The starting design was a 77-residue minibinder against the hydrogenase maturation factor HypA from a Limisphaerales bacterium. All structures and binding outcomes described here were predicted by computation, and none was measured.

Target sequence: MHEVSVMEKVIAEVERVAHEHGLVVVTKFTLKIGALSGIIPEALEFAFQGLRMGTALEKAEMKLEVELARGKCTVCEREIEIGEFEYVCPECGGALAIIDGSSDIQLLSVEGMSRESNAYG

Starting binder sequence: QRVRKLDEPGAYRIEVPLYNAPPIILPIELPGGGILYVRFIIEFPPVEDPEEYERLKQEAYEEAKRAAEEIKKLLNQ

Here is the predicted structure of the unmutated complex.
């Protein structure tokens, strides 16, 4: 399943970041996913539940931020929010450029705990 | 990567630098009346300042538009 492979890579990246900064426990990590990426949030959540055991993320909260899909009309230059790939401007019928929402998954932040006496990792 | 100390003792947030823009998909009109959609992959070095990130995204969009015009010229001769 695509979301399982994606989640495996995410977990590895989160653990790498945590290790580099001396975090012994990850409490939260935040991902950005494009609305047009084809990633199904619920499937990604399910993949995380199945993969988290035995990792530094075992008890972590996963936060998903969805990058809204936006088009820009090549004729009238209006920017509009779109719910899916839409290539026709609803205002003038011109062709839309897709300018947001196509991003692949991206790690935005990792939160966690270091030892209390360790101010930075 | 930017590190922020949180309220709890020993708690930190690591902010991962932004290093890519969303891909841009641009339409190119073909001589036969069809449209070709070209996907531009936008990559640049990691950026920590959100305002600089937005500026780089806009520059990349303008460059993609210029590239699309070049492609259109080559296809339409």
């Amino acid at each position: 399943m695509h979301e399982v492979s994606v989640m495996e890579k995410v977990i590895a990246e989160v653990e790498r970041v945590a290790h580099e900064h001396g975090l012994v426990v990850v409490t939260k990590f935040t991902l950005k996913i494009g609305a047009l990426s084809g990633i199904i949030p619920e499937a990604l959540e399910f993949a995380f539940q199945g993969l988290r055991m035995g990792t530094a993320l075992e008890k972590a909260e996963m936060k998903l931020e969805v990058e809204l899909a936006r088009g820009k009309c090549t004729v009238c230059e209006r920017e509009i929010e779109i719910g899916e790939f839409e290539y026709v401007c609803p205002e003038c019928g011109g062709a839309l450029a897709i300018i947001d929402g196509s991003s692949d998954i991206q790690l935005l932040s990792v939160e966690g705990m270091s030892r209390e006496s360790n101010a930075y990792g | 990567q930017r590190v922020r100390k949180l309220d709890e003792p020993g708690a930190y947030r690591i902010e991962v630098p932004l290093y890519n823009a969303p891909p841009i998909i641009l339409p190119i009109e073909l001589p036969g009346g069809g449209i070709l959609y070209v996907r531009f992959i936008i990559e640049f070095p990691p950026v920590e300042d959100p305002e600089e990130y937005e500026r780089l995204k806009q520059e990349a969009y303008e460059e993609a538009k210029r590239a699309a015009e070049e492609i259109k010229k080559l296809l339409n001769q």

The binder's second strand and flanking loops ran alongside a target strand, with backbone hydrogen bonds from binder Gly10, Tyr12, Ile14 and Val16 to target Ser114, Gly112, Val110 and Leu108, respectively. Binder Ile14 rested against Val17 and His21 of a target helix, and binder Arg13 formed a salt bridge with target Glu111. In a second patch, binder Ile25 paired with the backbone of target Ile98, and binder Lys57 formed a salt bridge with target Asp100. This design was the first lead.

## Mutant 1

Ala11 to Glu, Tyr53 to Asn and Lys57 to Asp appeared to impair predicted binding severely. The mutant could not be placed reliably on the target. In the current lead, binder Ala11 lay against target Met113, and binder Tyr53 only grazed target Lys32. Replacing binder Lys57 with Asp would turn an attraction to target Asp100 into a repulsion, a plausible but untested cause.

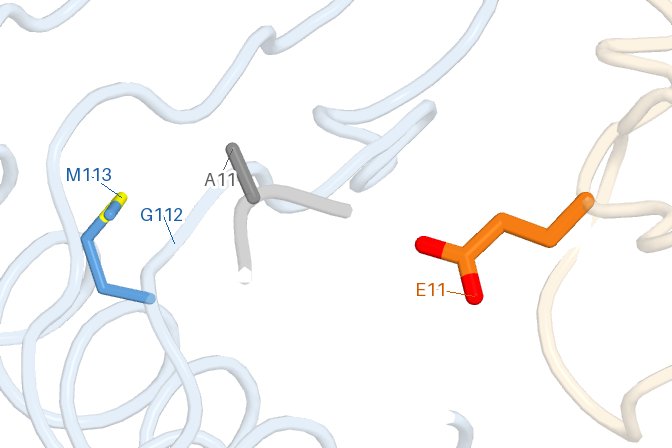
Ala11 to Glu, overlaid on the earlier pose near target Gly112 and Met113, with the old side chain gray, the new one orange and target residues blue. Each close-up shows one of several predicted models, with close polar atoms joined by dashes; only those that persist from model to model count as bonds in the text.

## Mutant 2

With Gly10 to Glu, Glu15 to Val and Pro27 to Arg, the binder was predicted to hold the target much more loosely. No dependable pose emerged. Binder Gly10 had hydrogen-bonded to target Ser114, while binder Glu15 had made little contact. Binder Pro27 had nestled against target Thr74, Ala95 and Leu96, a largely nonpolar spot that may not suit a long, charged side chain.

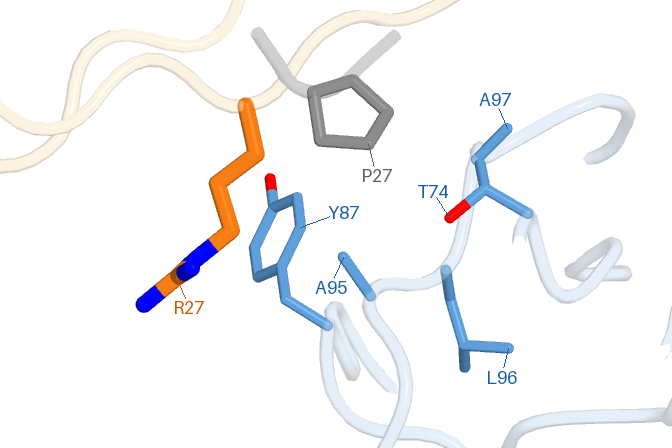
Pro27 to Arg, overlaid on the earlier pose near target Thr74, Ala95 and Leu96.

## Mutant 3

The computed verdict on Val3 to Trp, Glu8 to Phe and Pro23 to Tyr was that binding worsened. The binder adopted a different pose. Its residue 3 moved from target Tyr120 to Glu111 and Met113, and its new Phe8 took up the backbone pairing with target Leu108. Binder Tyr23 reached target Leu36 and Gly101, where the proline had touched Ser102. The new aromatic contacts apparently did not make up for the original arrangement.

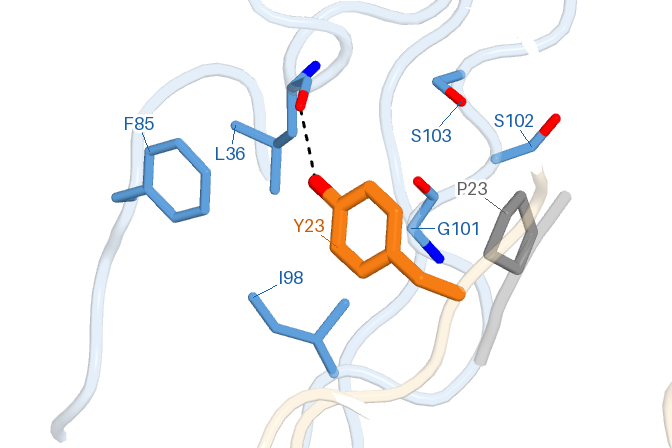
Pro23 to Tyr, with target Leu36, Gly101, Ser102 and Ser103.

## Mutant 4

Ile14 to Leu, Val16 to Leu and Tyr19 to Asn were logged as worse than the current lead in predicted binding. Both leucines kept their backbone hydrogen bonds and added packing, Leu14 with target Leu23 and Leu16 with target Val17. Binder residue 19 stayed peripheral. Elsewhere, binder Glu54 came close to the like-charged target Asp100, and binder Pro22 and Tyr61 lost some contact, which may have outweighed the gains.

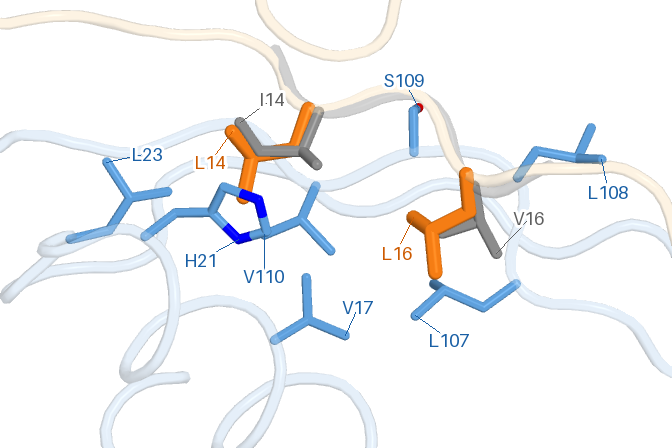
Ile14 to Leu and Val16 to Leu, with target Val17, His21, Leu23, Leu107 and Leu108.

## Mutant 5

On making Val16 to Phe, Leu18 to Arg and Ile41 to Phe, predicted binding went up. Binder Phe16 retained the valine's contacts and also reached target Val17. Where binder Leu18 had only brushed target Leu108, Arg18 lay against it, formed a salt bridge with target Glu65 and made backbone hydrogen bonds to target Lys32 and Gln106. Binder Phe41 made no lasting contact, while binder Tyr53 gained a hydrogen bond to target Asp100. The added packing and charge pairing could both have helped. All three mutations were carried forward as the current lead.

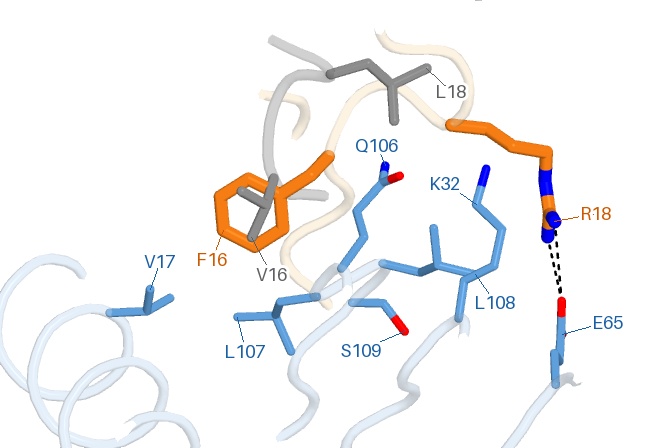
Val16 to Phe and Leu18 to Arg, with target Val17, Lys32, Glu65, Gln106 and Leu108.

## Mutant 6

Modelling Arg13 to Lys, Ile35 to Val and Tyr61 to Leu left binding essentially unaffected. Binder Lys13 preserved the salt bridge with target Glu111, suggesting that either positive side chain could serve. Binder Val35 lost a marginal contact with target Ala95, and binder Leu61 kept target Ile99 but let go of Lys72. The current lead was retained.

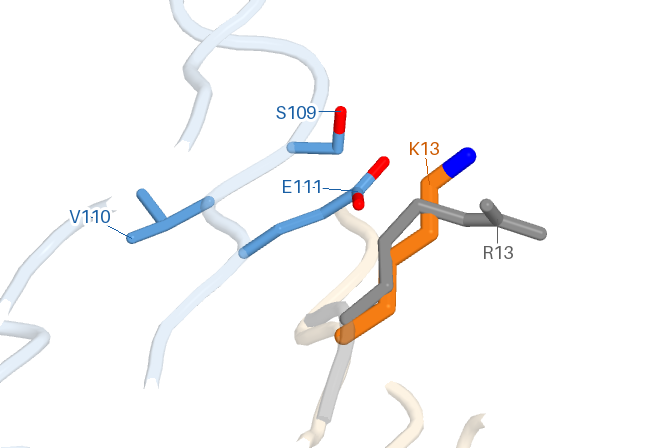
Arg13 to Lys, with target Ser109, Val110 and Glu111.

## Mutant 7

Pro9 to Thr, Tyr19 to Ala and Pro23 to Phe appeared to weaken predicted binding. Binder Thr9 and Ala19, at previously peripheral positions, gained backbone hydrogen bonds to target Ser117 and Gln106, respectively. Binder Phe23 spread beyond the proline's footprint to target Leu36 and Phe85. However, binder Tyr12, Arg18 and Pro22 each lost contact. As in mutant 3, an aromatic ring at binder position 23 found new neighbours without an overall benefit.

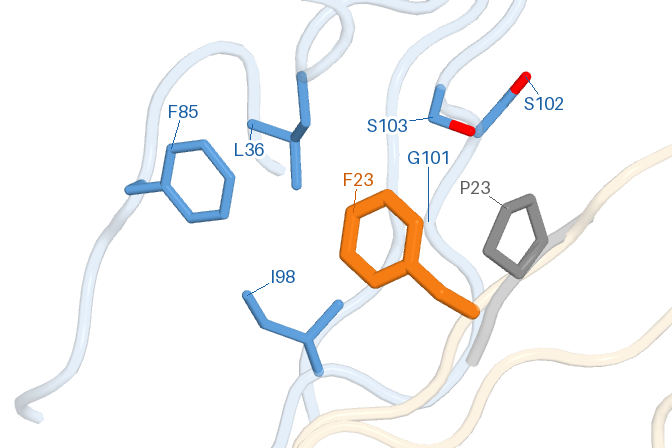
Pro23 to Phe, with target Leu36, Phe85, Gly101, Ser102 and Ser103.

## Mutant 8

As for Gly10 to Val, Arg13 to Leu and Leu26 to Phe, the modelled binder held the target far more loosely. Binder Val10 kept a backbone pairing with target Ser114, but neighbouring binder Ala11 came away from target Met113. Binder Leu13 still touched target Glu111 but could not form the salt bridge, a likely cost. Binder Phe26 added target Thr74 to the existing contact with Ala97.

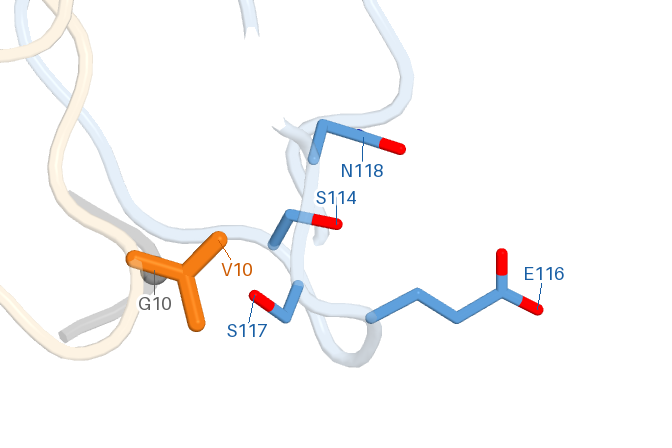
Gly10 to Val, with target Ser114 and Glu116.

## Mutant 9

For Pro9 to Ser, Arg13 to Tyr and Pro17 to Leu, the verdict was much worse predicted binding. The mutant had no trustworthy placement. Binder Pro9 had only skimmed target Met113, whereas binder Pro17 had made a backbone hydrogen bond to target Gln106. Tyr13 again removed the binder's charge opposite target Glu111, though replacing two prolines might also have loosened the loops.

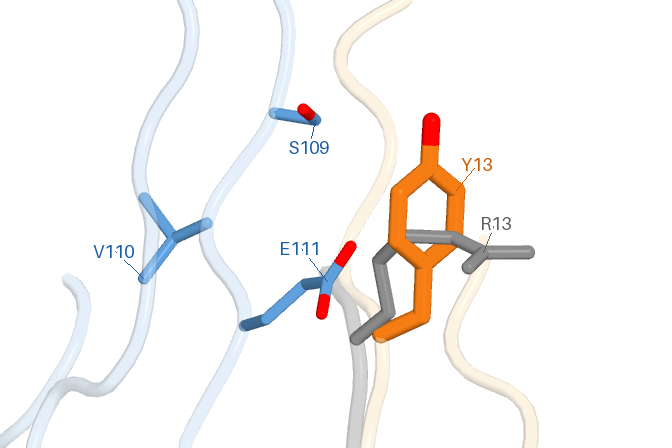
Arg13 to Tyr, with target Ser109, Val110 and Glu111.

## Mutant 10

Against the current lead, Ile14 to Asn and Tyr19 to Leu came out far worse in predicted binding. The pose was too uncertain to interpret. Binder Tyr19 had held no lasting contact, but binder Ile14 had sat among target Val17, His21 and Leu23. A polar amide would probably be a poor fit for that mostly hydrophobic patch.

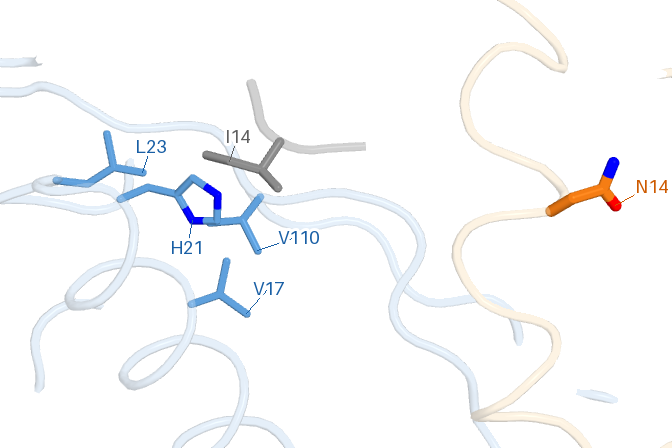
Ile14 to Asn, overlaid on the earlier pose near target Val17, His21, Leu23 and Val110.

## Mutant 11

With Glu8 to Val, Leu26 to Ala and Tyr53 to Gln, computed binding dropped sharply. No convincing complex was found. Binder Glu8 had been marginal, but binder Leu26 had covered target Ala97, and binder Tyr53 had both leaned on and hydrogen-bonded to target Asp100. Shrinking these two side chains may have undermined the second patch.

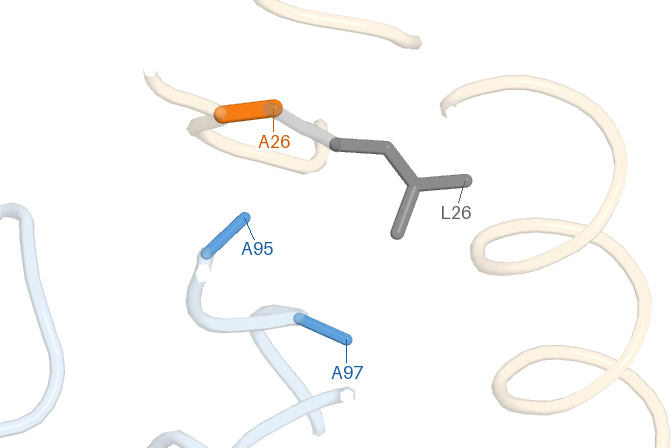
Leu26 to Ala, with target Ala95 and Ala97.

## Mutant 12

The next model carried Phe16 to Tyr, Ile35 to Val and Tyr37 to Phe, and it appeared to bind less well. Binder Tyr16 kept target Leu107 and Leu108 but lost Val17. Binder Phe37 still met target Tyr87, and Val35 again lost its faint contact. Binder Pro23 also gave up a hydrogen bond to target Ser102, and binder Tyr53 its packing against target Asp100. These small losses did not identify a single cause.

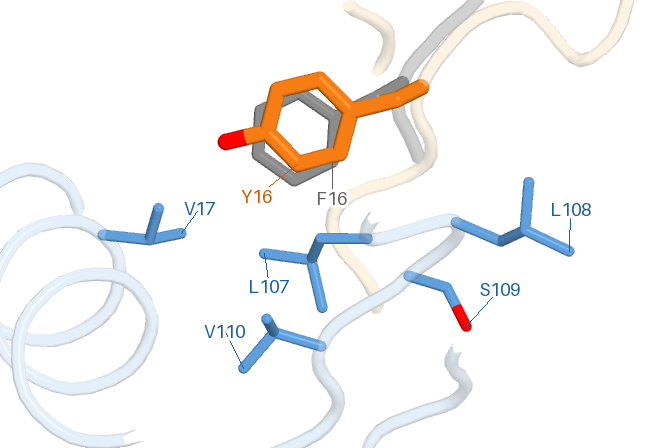
Phe16 to Tyr, with target Val17, Leu107 and Leu108.

## Mutant 13

Tyr53 to Arg and Tyr61 to Phe appeared to impair predicted binding greatly. Despite its complementary charge, binder Arg53 did not replace the tyrosine's hold on target Asp100. Binder Phe61 kept target Ile99 and lost Lys72. Since Leu61 had shown the same pattern in mutant 6 without a net penalty, position 53 was the likelier cause.

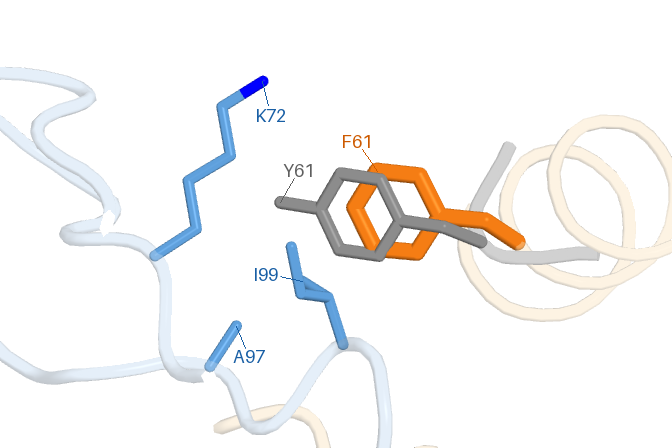
Tyr61 to Phe, with target Lys72, Ala97 and Ile99.

## Mutant 14

With Lys5 to Glu, Glu15 to Arg and Ile25 to Asn, the binder was expected to grip the target much more loosely. Binder residue 5 stayed off the interface and residue 15 at its margin. Binder Asn25 retained the backbone pairing and packing with target Ile98, although an amide is a poorer partner for that nonpolar side chain. The contacts did not explain so large a drop.

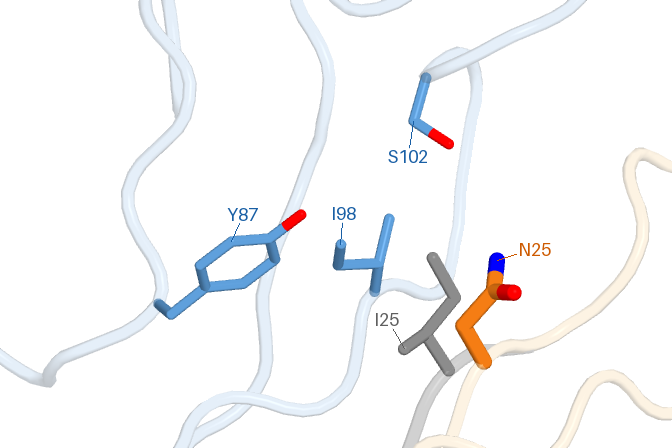
Ile25 to Asn, with target Tyr87, Ile98 and Ser102.

## Mutant 15

The verdict on Ala11 to Ser and Pro22 to Ile was a large fall in predicted binding. Binder Ser11 only grazed target Met113, against which the alanine had rested. Binder Ile22 lost the proline's contact with target Asp100, and binder Pro23 and Tyr53 also lost contacts nearby. Both patches seemed to have loosened.

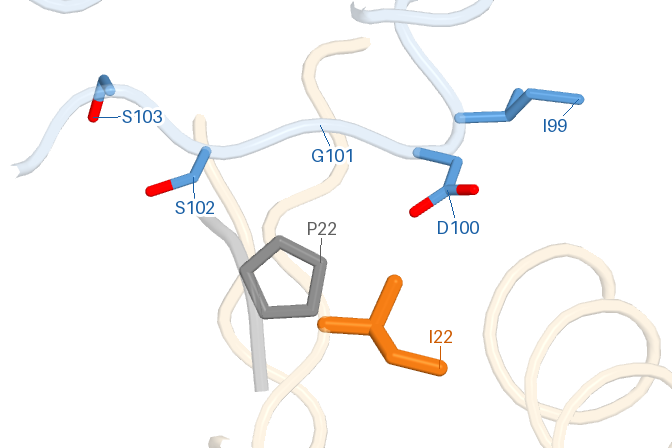
Pro22 to Ile, with target Ile99, Asp100 and Ser102.

## Mutant 16

Phe16 to Lys and Arg39 to Pro were entered as better than the current lead in predicted binding. Binder Lys16 gave up packing with target Val17 and Leu108 but kept the backbone pairing and the contact with target Leu107. It formed a salt bridge with target Glu13, which may have outweighed its closeness to the like-charged target Arg16. Binder residue 39 had no lasting contact before or after, though an effect of proline on the fold remained possible. This mutant became the current lead.

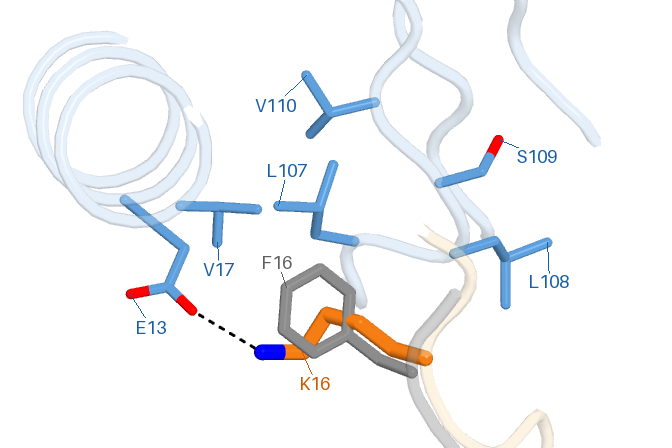
Phe16 to Lys, with target Glu13, Val17, Leu107 and Leu108.

## Mutant 17

After Asn20 to Leu, Ala21 to Pro and Pro46 to Ala, predicted binding rose. The pose shifted. Whereas binder Asn20 had only skimmed target Gln106, Leu20 lay against target Val10, Glu13 and Ile105 and paired with the Ile105 backbone. Binder Pro21 now grazed target Ile105, and binder Ala46 met target Glu13. Binder Arg18 took over the salt bridge to target Glu13 from Lys16, which also lost its backbone pairing. Burying a leucine between the target's helix and strand plausibly favored the shift, though no mutation was tested alone. All three were kept.

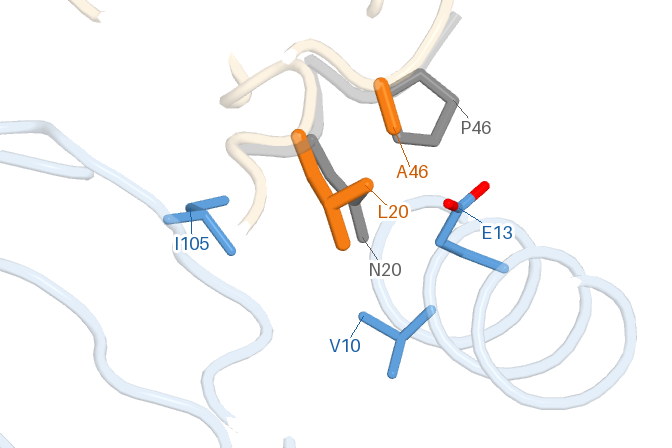
Asn20 to Leu and Pro46 to Ala, with the old binder overlaid on the new pose near target Val10, Glu13 and Ile105.

## The final design

Mutant 17 was the best design overall, with a confidently modelled interface and far better predicted binding than the start. It carried Val16 to Lys, Leu18 to Arg, Asn20 to Leu, Ala21 to Pro, Arg39 to Pro, Ile41 to Phe and Pro46 to Ala.

Final binder sequence: QRVRKLDEPGAYRIEKPRYLPPPIILPIELPGGGILYVPFFIEFPAVEDPEEYERLKQEAYEEAKRAAEEIKKLLNQ

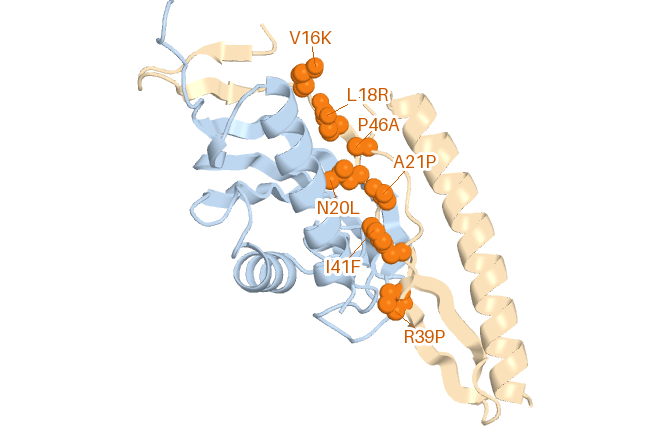
The final complex, with the target pale blue, the binder pale orange and side chains that differ from the start as orange spheres.

## What the target wanted

The predictions favored extended backbone pairing with the target strand, finally through binder Gly10, Tyr12, Ile14, Arg18 and Leu20, with side chains covering the adjacent helix. Hydrophobic residues suited binder position 14, against target Val17, and position 20, against target Val10 and Ile105. In the final pose, binder Pro23 and Phe41 also covered target Val6, and the earlier patch around target Ile98 was no longer engaged.

The models also favored complementary charges: Arg or Lys at binder position 13 for target Glu111, binder Arg18 for target Glu13, binder Lys57 for target Asp104, and binder Glu43 for target Lys9. Binder Tyr53 ended up against target Asp104, hydrogen-bonded to the Ile105 backbone.

The predictions disfavored mutants that replaced binder Gly10, Ala11 or Tyr53, removed the charge at position 13, made position 14 polar, or put an aromatic ring at position 23. These changes always came with others and were tested before the pose shifted, so they remain cautions. Extra local contacts were repeatedly not enough when the rest of the interface gave way.